User: What surface does this nanobody cover on CutA, the divalent-cation tolerance protein from Notoacmeibacter?

Target: MIEVHVTTHSRDTALKLAKDALGERLAACANIVDQITSLYWWEGQIEHDKESLVIFKTSKARADELTAFIIANHGYDLPAIIRHEEVIPTPEYRRWVHQETKADQ

Starting nanobody: QVQLQESGGGLVQAGGSLRLSCAASGNVLSIVIMGWYRQAPGKEREFVAGITDSRTFYADSVKGRFTISRDNAKNTVYLQMNSLKPEDTAVYYCAAILSTDWLQYWGQGTQVTVSS

Backbone model:
């Protein structure tokens, strides 16, 4: 199983991205953590933003397509898209994620 | 690296149809998604449609009117645009994302103008 983590600049963007990815069966589940505080270096200074974090649960078979879809629809010039590969869920959860991300669902 | 070349743009009356083509060359085997964006004057570039090996995707504004398809033998993606509206007027850009670097590559764009 693979988790793909992405930050977005708003909850509305996170929700749309999640709904679209699930509607296409690119992921079985998306968890949205709203109101995160992001600190990062930019042009020699630490910037502060409020963002949203999306955690997608998907299969290895869909992970590349999910990543490409996120890049295509994210809207940032430098999106933080991080893949957590070889994530080990409980066996029934892995089976469910695989089932929900099959082609032609 | 890939090179993308669009064609098929033009002037059409509202309610009409156009078919755009995008031919890819170079590292075509690494392409994960190909698709189309558009940019109207004074607006930001927006996603229109995309195609992977297993899925097609559409912006809400074009669902039911536009169809994306692919001919793998020609490394070419098509956008069939039906029931065109004046708000579909834009420069349409082909784009591709490669698994080797996860960068998005762009064509030069083709103008679509829908007259009322």
């Amino acid at each position: 199983m693979i988790e793909v983590h992405v930050t977005t600049h708003s909850r509305d963007t996170a929700l749309k991205l999640a709904k679209d990815a699930l509607g296409e069966r690119l992921a079985a589940c998306a968890n949205i953590v709203d109101q995160i505080t992001s600190l990062y270096w930019w042009e020699g200074q630490i910037e502060h933003d409020k963002e949203s974090l999306v955690i997608f649960k998907t299969s290895k078979a869909r992970a590349d397509e999910l990543t490409a879809f996120i890049i295509a629809n994210h809207g940032y010039d430098l999106p933080a898209i991080i893949r957590h590969e070889e994530v080990i869920p409980t066996p029934e959860y892995r089976r469910w994620v695989h089932q929900e991300t099959k082609a032609d669902q | 690296q890939v090179q993308l070349q669009e064609s098929g743009g033009g002037l059409v009356q509202a309610g009409g149809s156009l078919r755009l083509s995008c031919a890819a060359s170079g590292n075509v085997l690494s392409i994960v998604i190909m698709g189309w964006y558009r940019q109207a004057p004074g607006k930001e570039r927006e996603f229109v449609a995309g195609i992977t090996d297993s899925r097609t995707f559409y912006a809400d504004s074009v669902k039911g009117r536009f169809t994306i398809s692919r001919d793998n033998a020609k490394n070419t993606v098509y956008l069939q645009m039906n029931s065109l509206k004046p708000e579909d007027t834009a420069v349409y850009y082909c784009a591709a994302i490669l698994s080797t670097d996860w960068l998005q590559y762009w064509g030069q764009g083709t103008q679509v103008t829908v007259s009322s």

Expert: Mainly the target's helix from Arg62 to Asn73, where acidic Asp64 and Glu65 lead into a nonpolar stretch of Ala68, Phe69, Ile71 and Ala72. Glu24 and Leu26 lie alongside. Numbering is sequential along each chain, not by an antibody scheme. All structures and binding effects here, however plausible, are computed rather than measured.

User: The binder's Thr52, in CDR2, packs against and hydrogen-bonds to the target's Glu65. With T52I, would it hold on more firmly?

Expert: No, less firmly, by prediction. Ile52 still touches Glu65 but has no hydroxyl to offer, and the binder's Ser54 side chain also loses its bond there. The carboxylate probably needs polar partners.

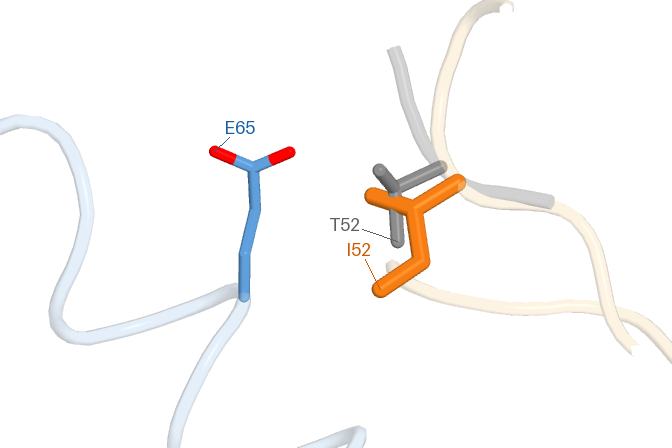
T52I beside Glu65, with the old side chain gray, the new one orange and target residues blue. In every panel, a dashed line is a polar contact in that particular model; some don't hold up in repeat predictions, and the text doesn't count them.

User: The binder's Phe57 rests on Glu24, Leu26 and Phe69, and its Ile97, in CDR3, on Ala68, Ile71 and Ala72. What's the outcome of F57S/I97F?

Expert: A large predicted reduction, with no reliable placement of the binder. Removing one ring may leave a gap, and adding another may crowd the helix; either could be responsible.

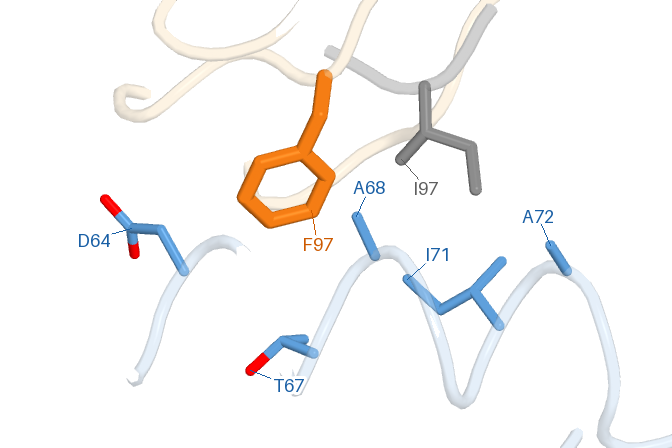
I97F with the target's Ala68, Ile71 and Ala72.

User: Val32, in the binder's CDR1, touches Asp64 and Ala68. Would binding be better or worse after V32M?

Expert: Worse, the prediction says. Met32 keeps Asp64 but leaves Ala68, although the binder's Arg55 gains a salt bridge to Glu65. Compact valine seems to fit the helix better.

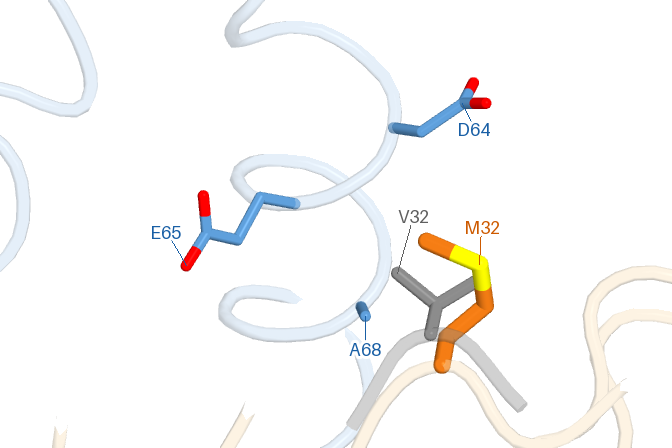
V32M with the target's Asp64, Glu65 and Ala68.

User: The binder's Ile33 touches Ala68. Its Arg55 packs on Glu24 and hydrogen-bonds to the target backbone at Glu24, Arg25 and Lys102, close to Arg62. I claim I33L/R55S beats the incumbent, the best design so far. Agree?

Expert: Agree, it is predicted to bind better and becomes the incumbent. Leu33 reaches Ala72 as well as Ala68, while Ser55 touches and hydrogen-bonds to Glu24. Added nonpolar packing, relief from repulsion by Arg62, or both may explain it.

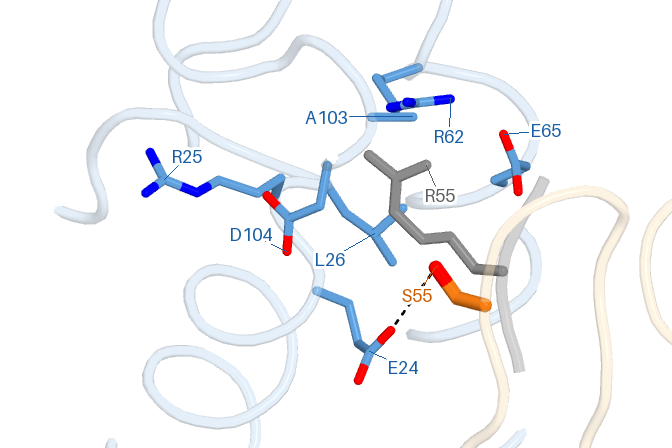
R55S with the target's Glu24, Arg25 and Arg62.

User: The binder's Val32 now touches Asp64, Glu65 and Ala68, and Ile97 still meets Ala68, Ile71 and Ala72. How would V32H/I97V change the interaction?

Expert: It is expected to weaken it greatly. His32 retains only Asp64, and both Val97 and the binder's Phe47 lose Ala72. The fit along the helix appears to loosen, though the changes can't be judged separately.

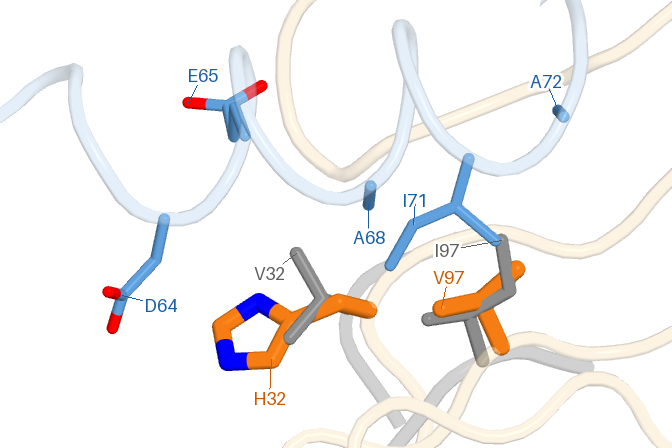
V32H/I97V with the target's Asp64, Glu65, Ala68, Ile71 and Ala72.

User: Is V32N alone, replacing that same valine, worse than the incumbent?

Expert: Yes, far worse in the prediction. Asn32 keeps Asp64 and Ala68 but drops Glu65. That hardly explains so large an effect; burying a polar amide against Ala68 may be costly.

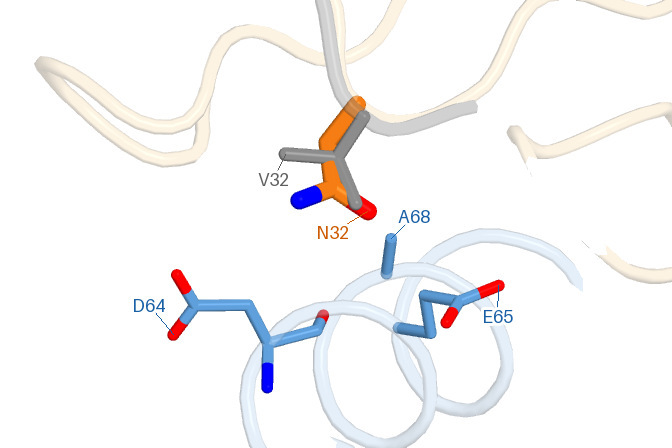
V32N with the target's Asp64, Glu65 and Ala68.

User: Would F57W, enlarging the binder's CDR2 ring on Glu24, Leu26 and Phe69, give a firmer hold?

Expert: No, a looser one is predicted. Trp57 keeps only Phe69. In the binder's framework, Phe47 leaves Ala72 and Asn73, and Asp60 loses its salt bridge to Lys16. The bigger ring probably shifts this side of the interface.

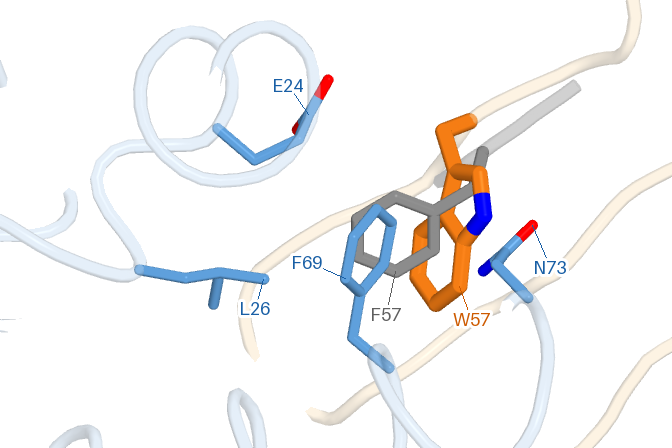
F57W with the target's Glu24, Leu26, Phe69 and Asn73.

User: What comes of T52K, in place of the binder threonine bonded to Glu65?

Expert: A large reduction in predicted binding, and no convincing bound arrangement. The charge complements Glu65, but lysine is probably too long for a spot that suits a short hydroxyl side chain.

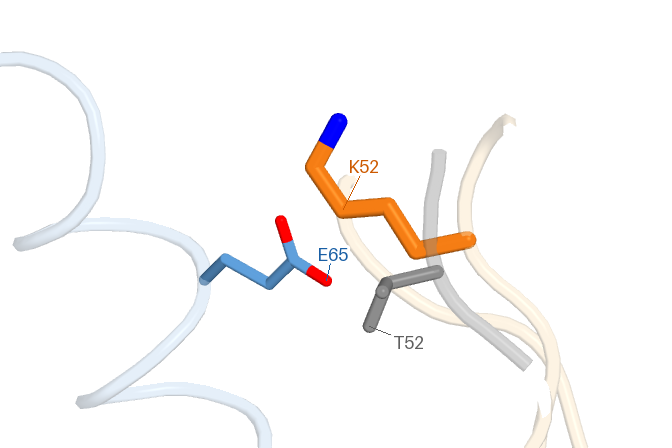
T52K beside the target's Glu65.

User: The binder's Leu33 covers Ala68 and Ala72, while its Ser99 only grazes Asp64. Better or worse after L33I/S99M?

Expert: Worse, as modelled. Ile33 gives up Ala72, Met99 remains marginal, and the binder's Ser54 loses its backbone bond to Glu65. This hints that leucine's reach matters, though methionine could contribute.

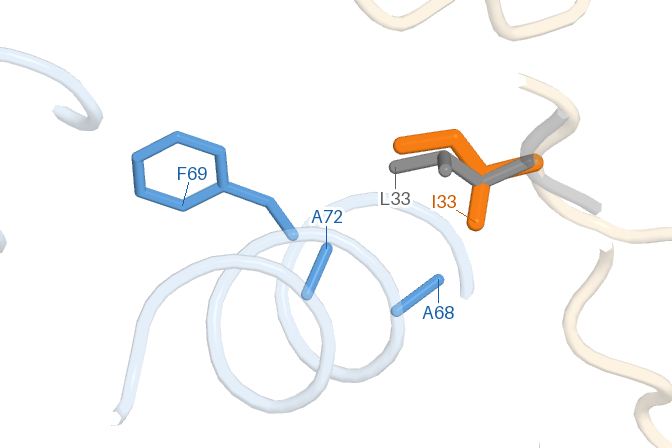
L33I with the target's Ala68, Phe69 and Ala72.

User: The binder's Ser54 hydrogen-bonds to Glu65 through backbone and side chain, and Ser55 bonds to Glu24. Suppose I claim S54R/S55G beats the incumbent?

Expert: I disagree; it is predicted to bind worse. Arg54 bonds to the backbone of Ala61 and touches Ala61, Arg62, Glu65 and Ala103, but loses the Glu65 bonds and brings positive charge near Arg62. Gly55 abandons Glu24, and the binder's Val32 leaves Glu65. The new contacts apparently don't repay these costs.

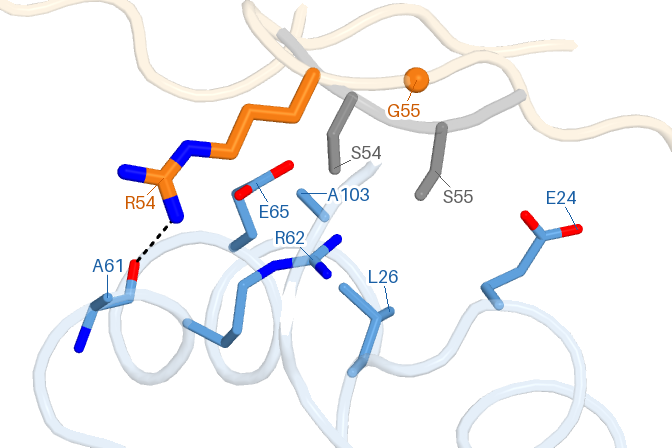
S54R/S55G with the target's Glu24, Ala61, Arg62, Glu65 and Ala103.

User: How would L33V/S55G, trimming the binder side chains on Ala68, Ala72 and Glu24, affect the interaction?

Expert: It should weaken it sharply, according to a prediction that finds no dependable pose. Valine may fall short of Ala72, and glycine has no hydroxyl for Glu24; their shares are unknown.

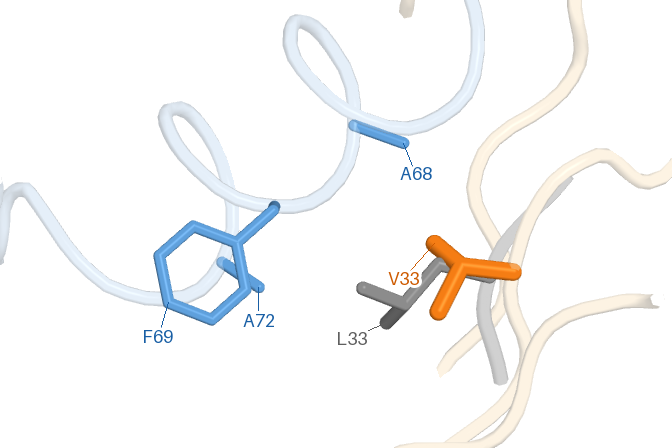
L33V with the target's Ala68, Phe69 and Ala72.

User: In the binder's CDR3, Trp102 lies on Asp64, Thr67, Ala68 and Ile71, beside Ile97 on Ala68, Ile71 and Ala72. Is I97Y/W102I worse than the incumbent?

Expert: Yes, predicted to be much worse, with the binder's position left uncertain. Exchanging aromatic and aliphatic shapes plausibly crowds one spot and uncovers the other.

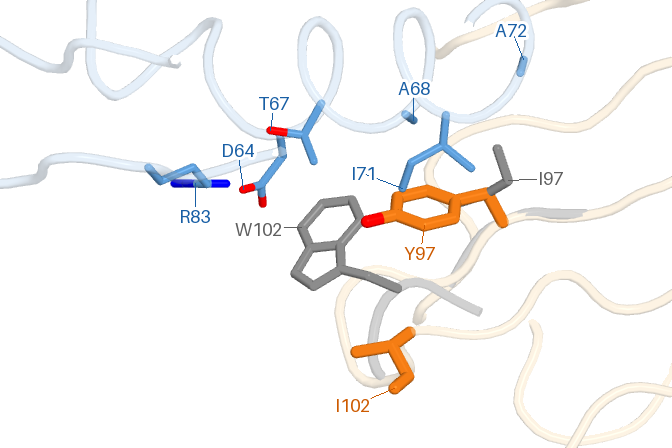
I97Y/W102I laid onto the earlier design's pose, with the target's Asp64, Thr67, Ala68, Ile71 and Ala72.

User: With S54Y/S55Q replacing the serines bonded to Glu65 and Glu24, would the binder grip more firmly?

Expert: No, less firmly in the model. Gln55 hydrogen-bonds to Glu24, its backbone and Arg62, but Tyr54 merely packs on Glu65, and the binder's Val32 loses that residue. Weaker engagement of Glu65 is a plausible cause, though neither change is isolated.

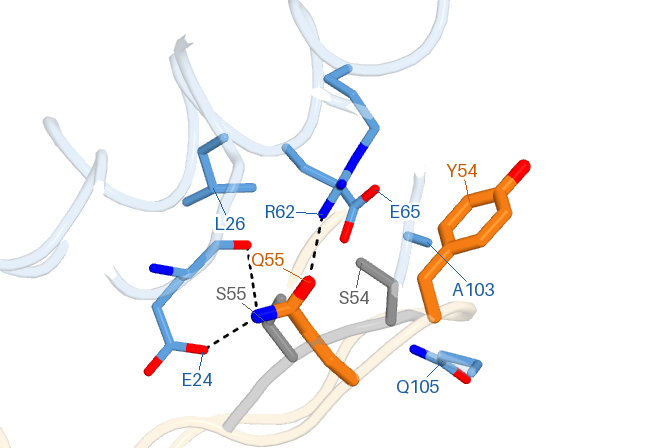
S54Y/S55Q with the target's Glu24, Arg62 and Glu65.

User: And the outcome of S54H alone, at the binder serine bonded to Glu65?

Expert: A predicted improvement, making this the incumbent. His54 preserves the backbone and side-chain bonds to Glu65 and adds packing on Glu65 and the target's Ala103. Imidazole seems to add surface while still donating a hydrogen bond.

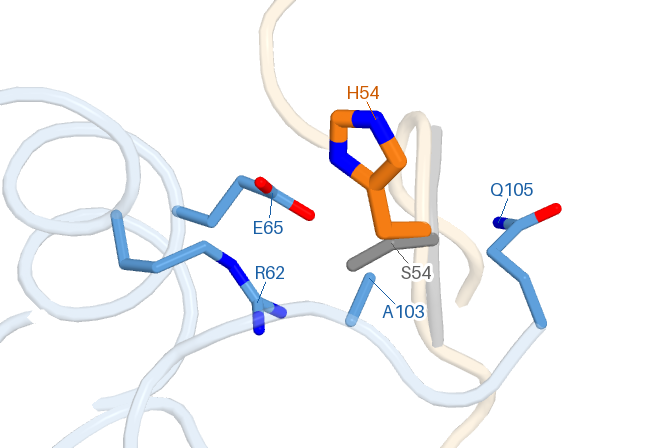
S54H with the target's Arg62, Glu65 and Ala103.

User: Would H54W, replacing that histidine on Glu65 and Ala103, be better or worse?

Expert: Worse, the calculation suggests. Trp54 packs on Arg62, Glu65 and Ala103 and keeps the backbone bond, but the side-chain bond to Glu65 disappears. Extra surface apparently can't replace it.

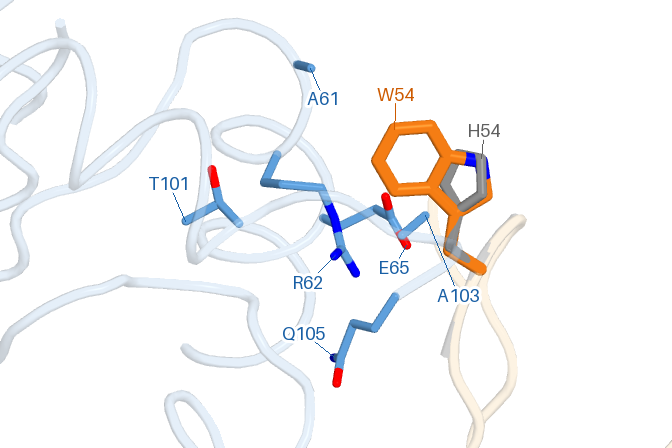
H54W with the target's Arg62, Glu65 and Ala103.

User: The binder's Gln104, in CDR3, just brushes Ile71 and Ala72. My claim is that Q104Y beats the incumbent. Agree?

Expert: Disagree; predicted binding is worse. Tyr104 packs on Ile71 and bonds to its backbone, but the binder's Leu33 and Tyr37 lose their packing on Ala72, and Phe47 leaves Asn73. The ring may nudge the binder off the helix end.

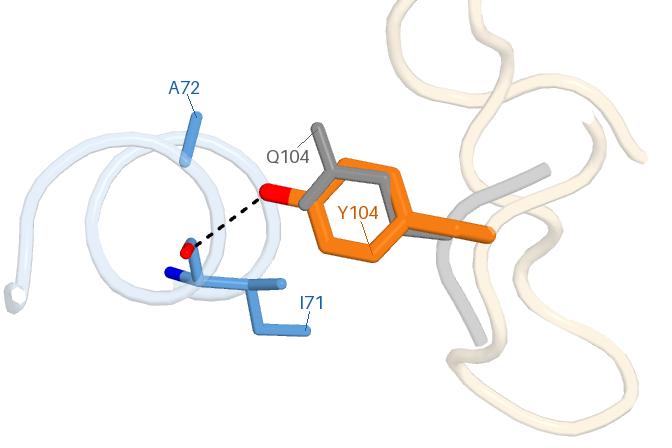
Q104Y with the target's Ile71 and Ala72.

User: Which design comes out best?

Expert: The one carrying I33L/S54H/R55S. It is predicted to bind far better than the start, with moderate confidence in the modelled interface.

Final nanobody: QVQLQESGGGLVQAGGSLRLSCAASGNVLSIVLMGWYRQAPGKEREFVAGITDHSTFYADSVKGRFTISRDNAKNTVYLQMNSLKPEDTAVYYCAAILSTDWLQYWGQGTQVTVSS

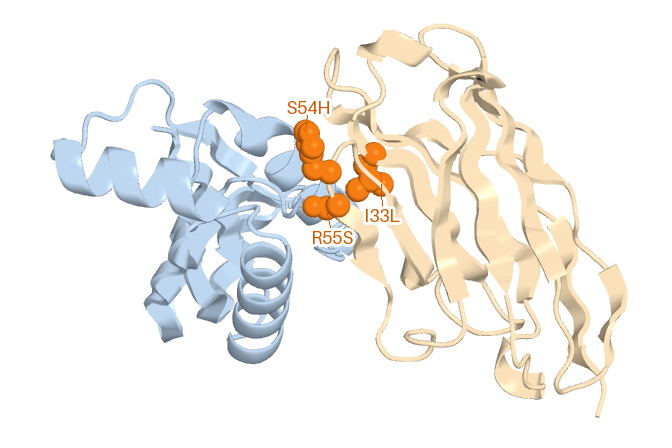
The final complex, with the target pale blue, the binder pale orange and side chains that differ from the start as orange spheres.

User: So what does this target want from a binder?

Expert: The predictions favor closely fitted nonpolar side chains along the target helix from Asp64 to Ala72: the binder's Val32, Leu33, Ile97 and Trp102, though the last three are only varied in paired changes. Framework Tyr37 and Phe47 cover the helix end, Phe57 spans Glu24, Leu26 and Phe69, and Asp60 pairs with the target's Lys16.

At the target's Glu65, they favor modestly sized hydrogen-bond donors, the binder's Thr52 and His54, with small, neutral Ser55 bonding to Glu24 and Arg62 nearby.

They argue against longer or polar replacements for the binder's Val32, lysine at 52, larger rings at 54 or 57, tyrosine at 104, and probably positive charge near the target's Arg62. New contacts tend not to pay when they cost the bonds to Glu65 or the packing on Ala68 and Ala72.